A cold shock domain (CSD) poses an awkward chemical problem. Aromatic rings lie exposed on its strands, mixed with and bordered by charged and polar groups. A binder has to cover the rings without leaving their polar neighbors stripped of water and short of partners. Here the target is a CSD domain-containing protein, and the binder is a 124-residue nanobody.

Target sequence: MDERETGVVKWFNDKKGYGFISRESGEDVFVHYTSIAGEGFRSLAEGERVEFTIKQDHKGQAAVDVRKL

Starting nanobody: EVQLVESGGGVVQPGGSLRLSCAASGFTSLDLLFYWYRQAAGIERELIASIFLEDSTDYVDSVKGRFTISRDNSENTMYLQMNSLRAEDTGLYYCTAIAVDIDDSRRPDDYDYWGQGTLVTVSS

Predicted structure:
Amino acid sequence: MDERETGVVKWFNDKKGYGFISRESGEDVFVHYTSIAGEGFRSLAEGERVEFTIKQDHKGQAAVDVRKL
Amino acid sequence: EVQLVESGGGVVQPGGSLRLSCAASGFTSLDLLFYWYRQAAGIERELIASIFLEDSTDYVDSVKGRFTISRDNSENTMYLQMNSLRAEDTGLYYCTAIAVDIDDSRRPDDYDYWGQGTLVTVSS
């Protein structure tokens, strides 16, 4: 079972479906809408609290299995 | 400058298959978020598939189970495998990309890159 973090959406571009999440500790983490739980074109709101897992991509870290709290 | 070149379009019978390719060039160290759009005559472009990670994909309902988006990061190339094609799939297919610095969380200026389109015709 992957460890879950919580964070706050720093910004999210609704048209392009990506943004960043501020973590309580560590660097901000990238999020793409395809990694947000749900169906269709999913989006997040600036300031929204979220839960997620960090996945190491070959180009850096990204948030996956992102759920709104 | 980033350039996107689509290929693989053509004329196919209903039930047939095509594989579209989108080759990206002119990038430095940036990540790409890839998308396929299609446009039938007289209507607006429709987002039909997107990919970030190999298993981070999304599809519009009308193509789920028939189309598969994939990518080859070593070649900066995205693909759309289209199976069980229908007449309603006829249209101009565009690849598009957004170049992002995954390590830079500042809000960037909005700029995306578009190919010229590749025509898919499914004749009845």

All structures and binding outcomes here come from modeled complexes, so they are predictions rather than measurements. Numbering is sequential along each chain, not an antibody scheme. Each step is compared with the working design, the best variant up to that point.

Imagine a nanobody that differs from the start only by R107K, in CDR3. How would its predicted affinity compare?

Result: It is roughly unchanged. Arginine and lysine both rest against the target's Trp11, so either long, positive side chain seems acceptable beside this ring. The start remains the working design.

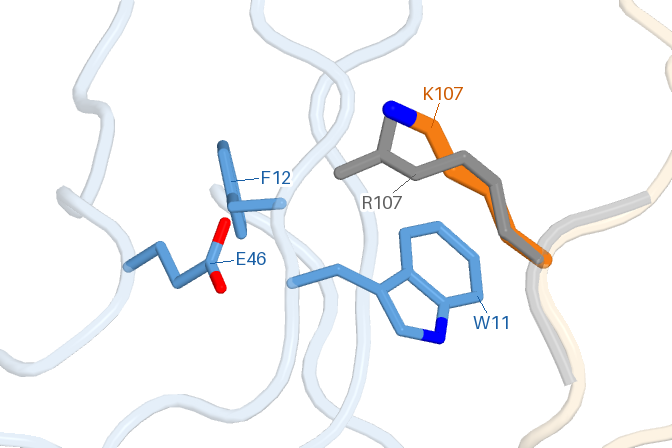
R107K, with the old side chain in gray, the new one in orange, and target residues Trp11, Phe12 and Glu46 in blue. Throughout, dashed lines are the polar contacts of just the one model drawn; the discussion ignores those that don't recur across predictions.

Is predicted binding preserved with L53Q, in CDR2?

Result: Yes, essentially. Leucine lies against the target's Lys55 and Asp57, whereas glutamine hydrogen-bonds to Asp57. Exchanging packing for a polar bond appears to be an even trade, and Leu53 stays.

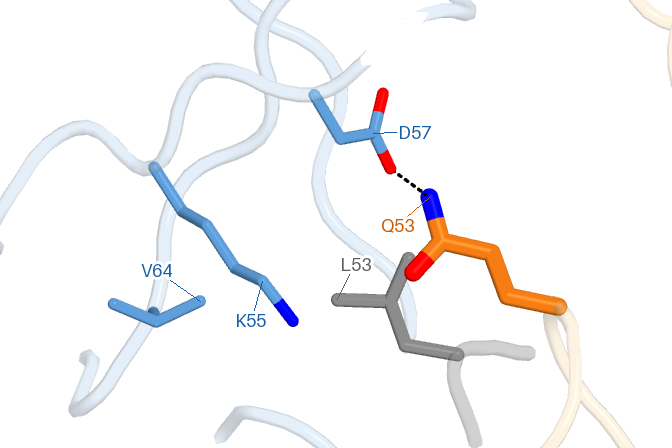
L53Q beside target residues Lys55, Asp57 and Val64.

Does pairing D58S in CDR2 with I98Y in CDR3 cost predicted affinity?

Result: No, it is preserved. Ser58 gives up aspartate's hydrogen bond to target Tyr33 and salt bridge to Arg42, but touches Tyr33 and Thr34. Tyr98 keeps isoleucine's contact with target Lys16 and loses Tyr18. The contacts do not explain why these losses cost so little. Neither change is kept.

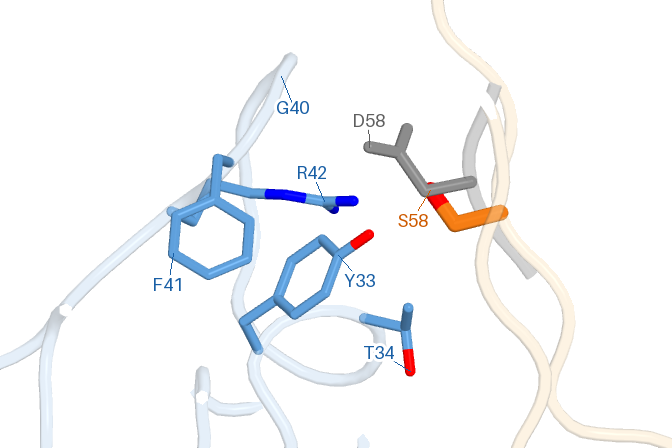
D58S with target residues Tyr33, Thr34 and Arg42.

Suppose the only change is S56L, in CDR2. How does modeled affinity compare?

Result: It is higher, and S56L joins the working design. Serine makes a backbone hydrogen bond to target Thr34, while leucine instead leans on Ser35 in the same helix. Nearby, binder Asp58 gains contact with target Gly40. A larger nonpolar side chain may cover this helix better.

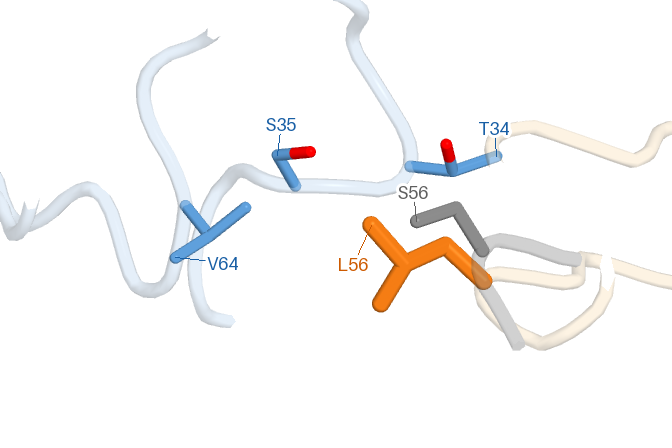
S56L near target residues Thr34, Ser35 and Val64.

Does predicted binding hold up with D103R, in CDR3?

Result: It holds and improves, so D103R is carried forward. Aspartate only grazes target Lys59, Gly60 and Gln61, and arginine only grazes Phe20 and Lys59. Such faint contacts offer no clear reason for the gain.

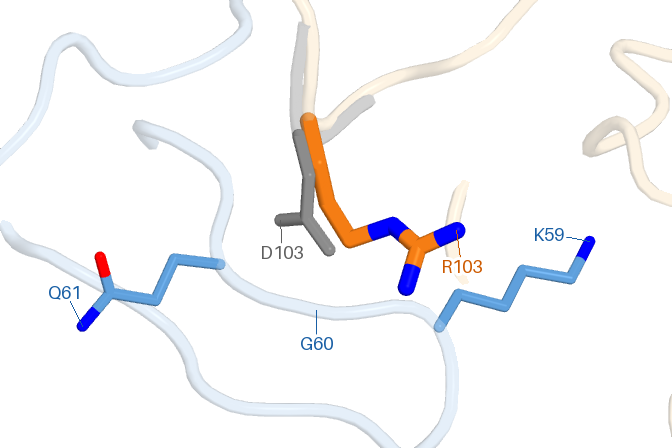
D103R alongside target residues Lys59, Gly60 and Gln61.

Does a variant with L32Y in CDR1 and L56N lose predicted affinity?

Result: Yes, by a large margin, and both changes are dropped. Neither leucine nor tyrosine at binder position 32 has a lasting target contact. Asn56 replaces packing against target Ser35 with a hydrogen bond to it. Lost nonpolar coverage or a disturbed CDR1 could be responsible, but this step cannot separate them.

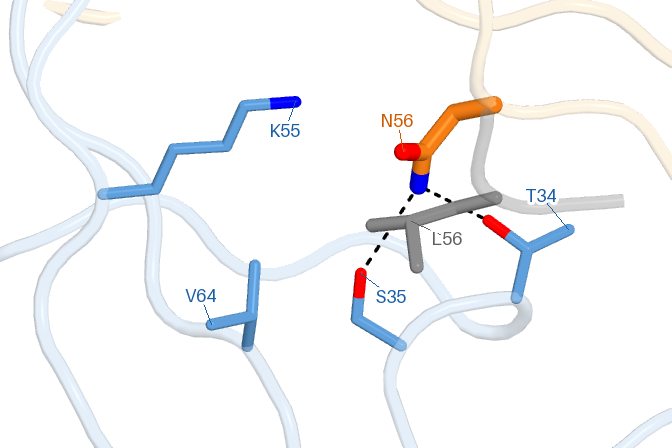
L56N with target residues Thr34, Ser35, Lys55 and Val64.

Picture the working design with Y35R in CDR1 and L56V. Where does its predicted affinity land?

Result: Far lower, so neither is kept. Binder Tyr35 hydrogen-bonds to target His32, whereas arginine bonds to the backbone of Lys15 and Lys16 and lies against Lys16. Val56 touches target Thr34 in place of Ser35. A positive charge beside lysines may be costly, though the shorter valine could also contribute.

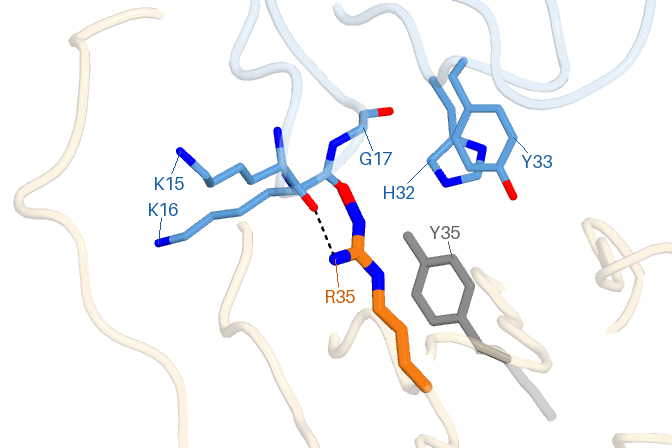
Y35R among target residues Lys15, Lys16 and His32.

Is modeled binding preserved with R106E, in CDR3?

Result: Yes, it is about the same, and Arg106 stays. Arginine has no settled target contact. Glutamate forms a salt bridge with target Lys10 but also approaches the negative Asp28, so attraction and repulsion may cancel.

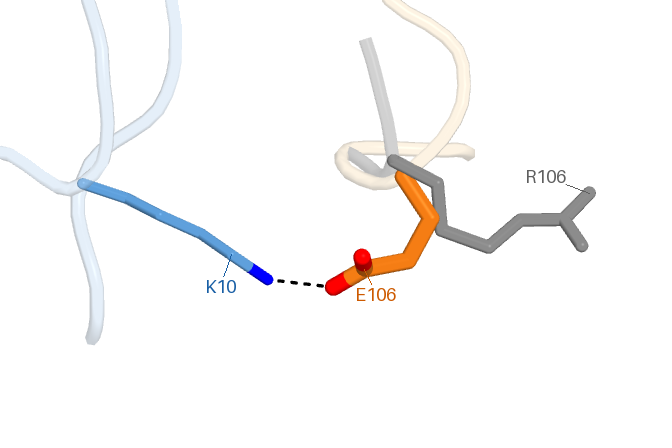
R106E and the target's Lys10.

Does I102M, also in CDR3, give up predicted affinity?

Result: No, it stays level. Isoleucine contacts target Phe30 and Lys59, while methionine keeps only Phe30, and binder Arg103 picks up Lys59. Either nonpolar side chain seems able to cover the ring. The working design retains Ile102.

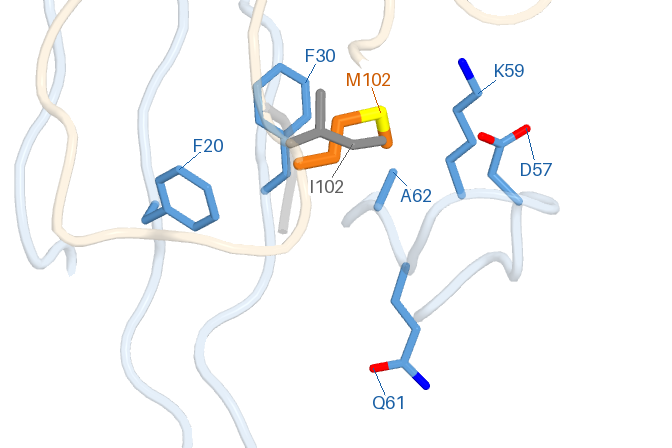
I102M with target residues including Phe20, Phe30 and Lys59.

Imagine changing only V100Y, in the same loop. How would expected affinity compare?

Result: It is lower, and Val100 stays. Valine sits against both Tyr18 and Phe30 of the target, but tyrosine holds only Phe30. Binder Leu56 also loses contact with target Ser35. A compact side chain probably fits these rings better than a bulky aromatic one.

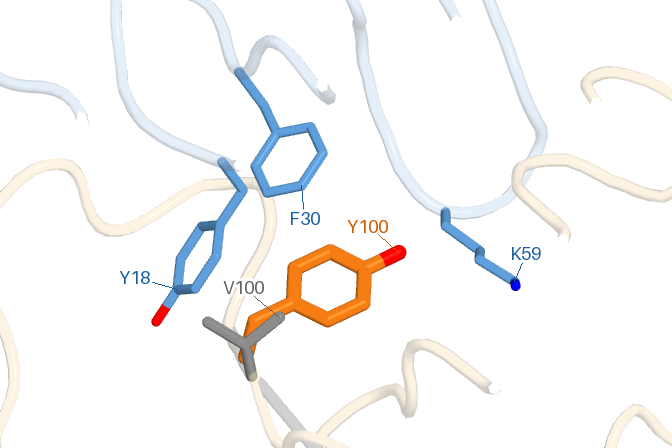
V100Y beside target residues Tyr18, Phe30 and Lys59.

Is predicted binding preserved in the L56D variant?

Result: No, it is reduced, and Leu56 remains. Where leucine simply rests on target Ser35, aspartate touches both Thr34 and Ser35, with a backbone hydrogen bond to the former and a hydrogen bond to the latter. Binder Asp55, however, loses its salt bridge to target Lys55. The new bonds may not repay that loss and the cost of pulling water off a carboxylate.

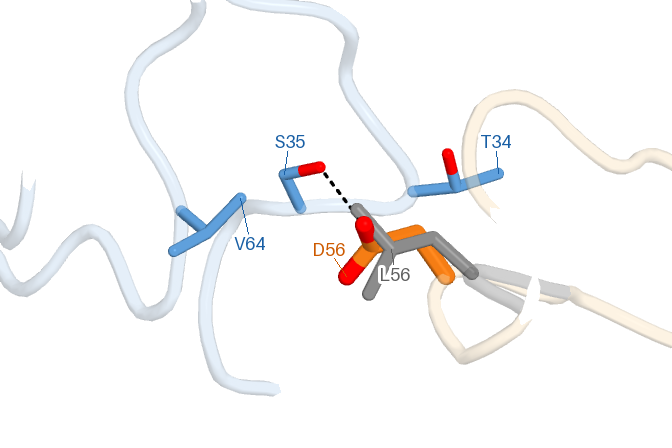
L56D near target residues Thr34, Ser35 and Val64.

Does combining D31T in CDR1 with R107T lose predicted affinity?

Result: No, it gains, and both changes enter the working design. Asp31 only brushes target Lys59, and Thr31 lightly touches Asp57 and Lys59. Thr107 gives up arginine's contact with target Trp11, while binder Leu56 extends its packing to Thr34. Removing a negative charge near target Asp57 may help, but neither change can be credited alone.

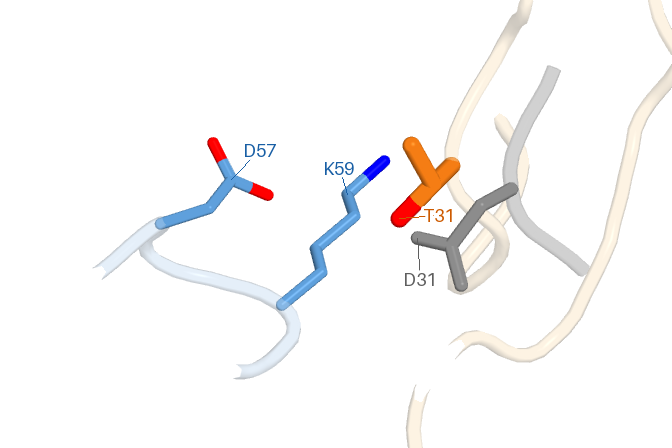
D31T with target residues Asp57 and Lys59.

Take this working design and add F27W in CDR1 together with R106E. How does modeled affinity compare?

Result: It is comparable, and the pair is set aside. Neither ring at binder position 27 engages the target consistently. Arg106 skims target Trp11, whereas Glu106 again pairs with Lys10 close to Asp28, plausibly the same electrostatic compromise as before.

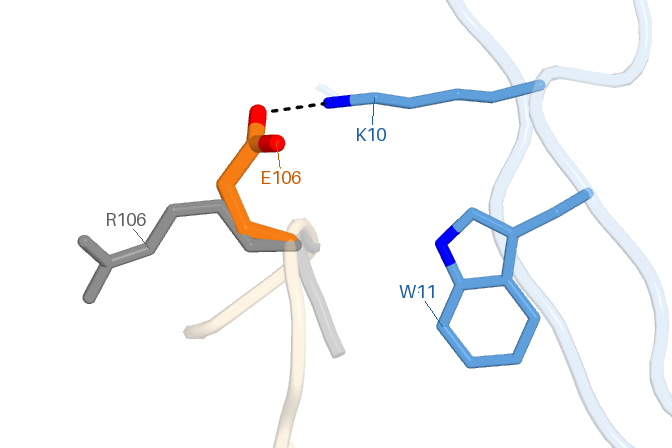
R106E beside target residues Lys10 and Trp11.

Is predicted binding preserved with F27W alone?

Result: Yes, essentially. Like phenylalanine, tryptophan makes no sustained target contact, so the larger ring appears to add nothing. Phe27 stays.

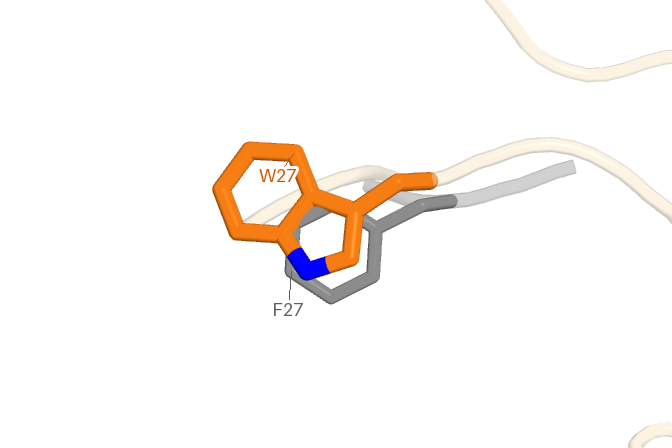
F27W, with no target residue close enough to be drawn.

Does a variant with T31N and the CDR2 change T57N lose predicted affinity?

Result: Yes, a great deal, and neither is kept. Asn31 settles against target Lys59, which threonine only brushes, and binder Thr28 loses its backbone hydrogen bond to that lysine. Thr57 grazes target Thr34 and Arg42, Asn57 just Thr34, and neighboring Leu56 loses its hold on Thr34. A shift in either loop could account for the drop.

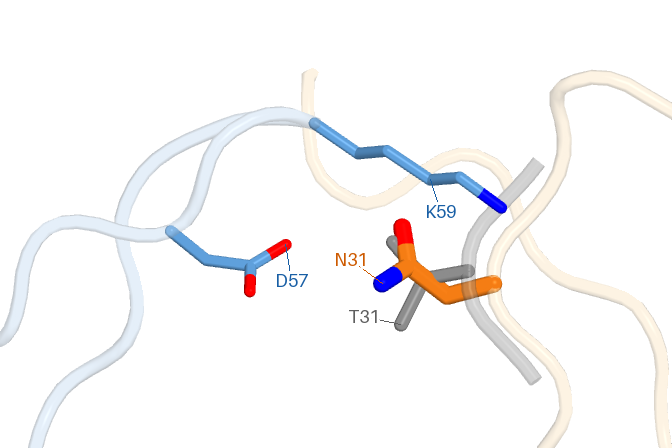
T31N next to target residues Asp57 and Lys59.

Imagine R106W as the only change to the working design. How would predicted affinity compare?

Result: It is roughly unchanged, so Arg106 stays. A glancing contact with target Trp11 gives way to an equally slight one with Lys10. Binder Pro108 gains contact with target Phe20, but the tryptophan itself seems to find little to cover.

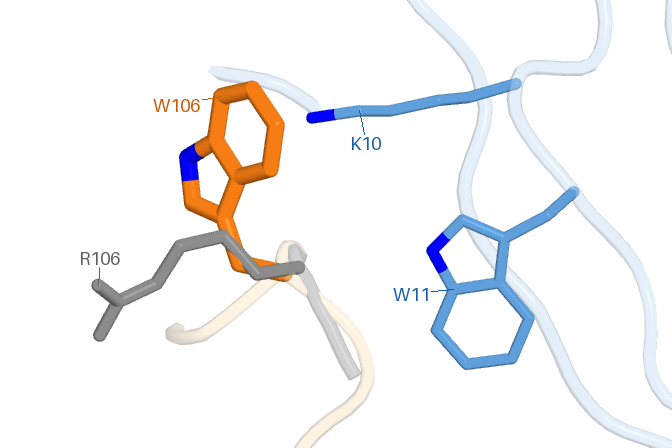
R106W with target residues Lys10 and Trp11.

The best design in the series carries D31T, S56L, D103R and R107T. It is predicted to bind far better than the start, with moderate confidence in its modeled interface.

Final sequence: EVQLVESGGGVVQPGGSLRLSCAASGFTSLTLLFYWYRQAAGIERELIASIFLEDLTDYVDSVKGRFTISRDNSENTMYLQMNSLRAEDTGLYYCTAIAVDIRDSRTPDDYDYWGQGTLVTVSS

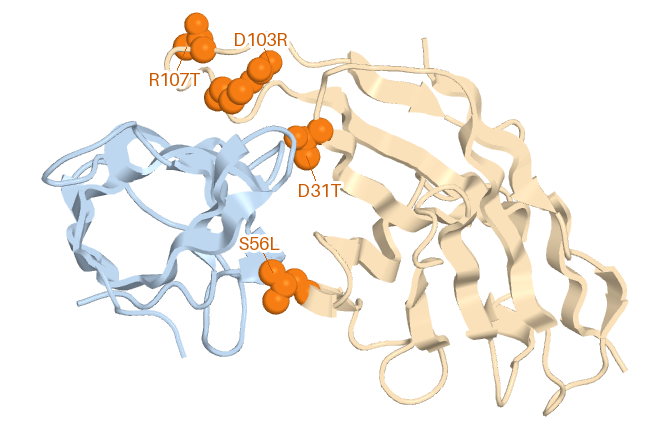
The final complex, with the target in pale blue, the binder in pale orange, and side chains that differ from the start as orange spheres.

So what does this target want? The predictions favor nonpolar cover for its exposed rings. Binder Leu33 and Phe52 lie on target Phe30 and His32, Val100 on Tyr18 and Phe30, Ile102 on Phe30, and Pro108 on Trp11. Position 102 accepts methionine, while position 100 favors compact valine over tyrosine.

Polar partners surround that core in the model. Binder Tyr35 hydrogen-bonds to target His32, Ser50 to Tyr33, and Ser105 to Lys10 and Asp28, while CDR1 makes backbone hydrogen bonds to Lys59. Binder Asp110 and Asp58 form salt bridges with target Lys16 and Arg42, respectively, though the latter appears dispensable.

Elsewhere on the binder, the predictions favor leucine at 56, arginine over aspartate at 103, and threonines at 31 and 107 as a pair. Positions 27, 53 and 106 tolerate the changes tried without benefiting. The models argue against aspartate at 56 and strongly against the pairs L32Y/L56N, Y35R/L56V and T31N/T57N. Several of those variants form new hydrogen bonds, so on this surface an extra polar contact is not enough to expect tighter binding.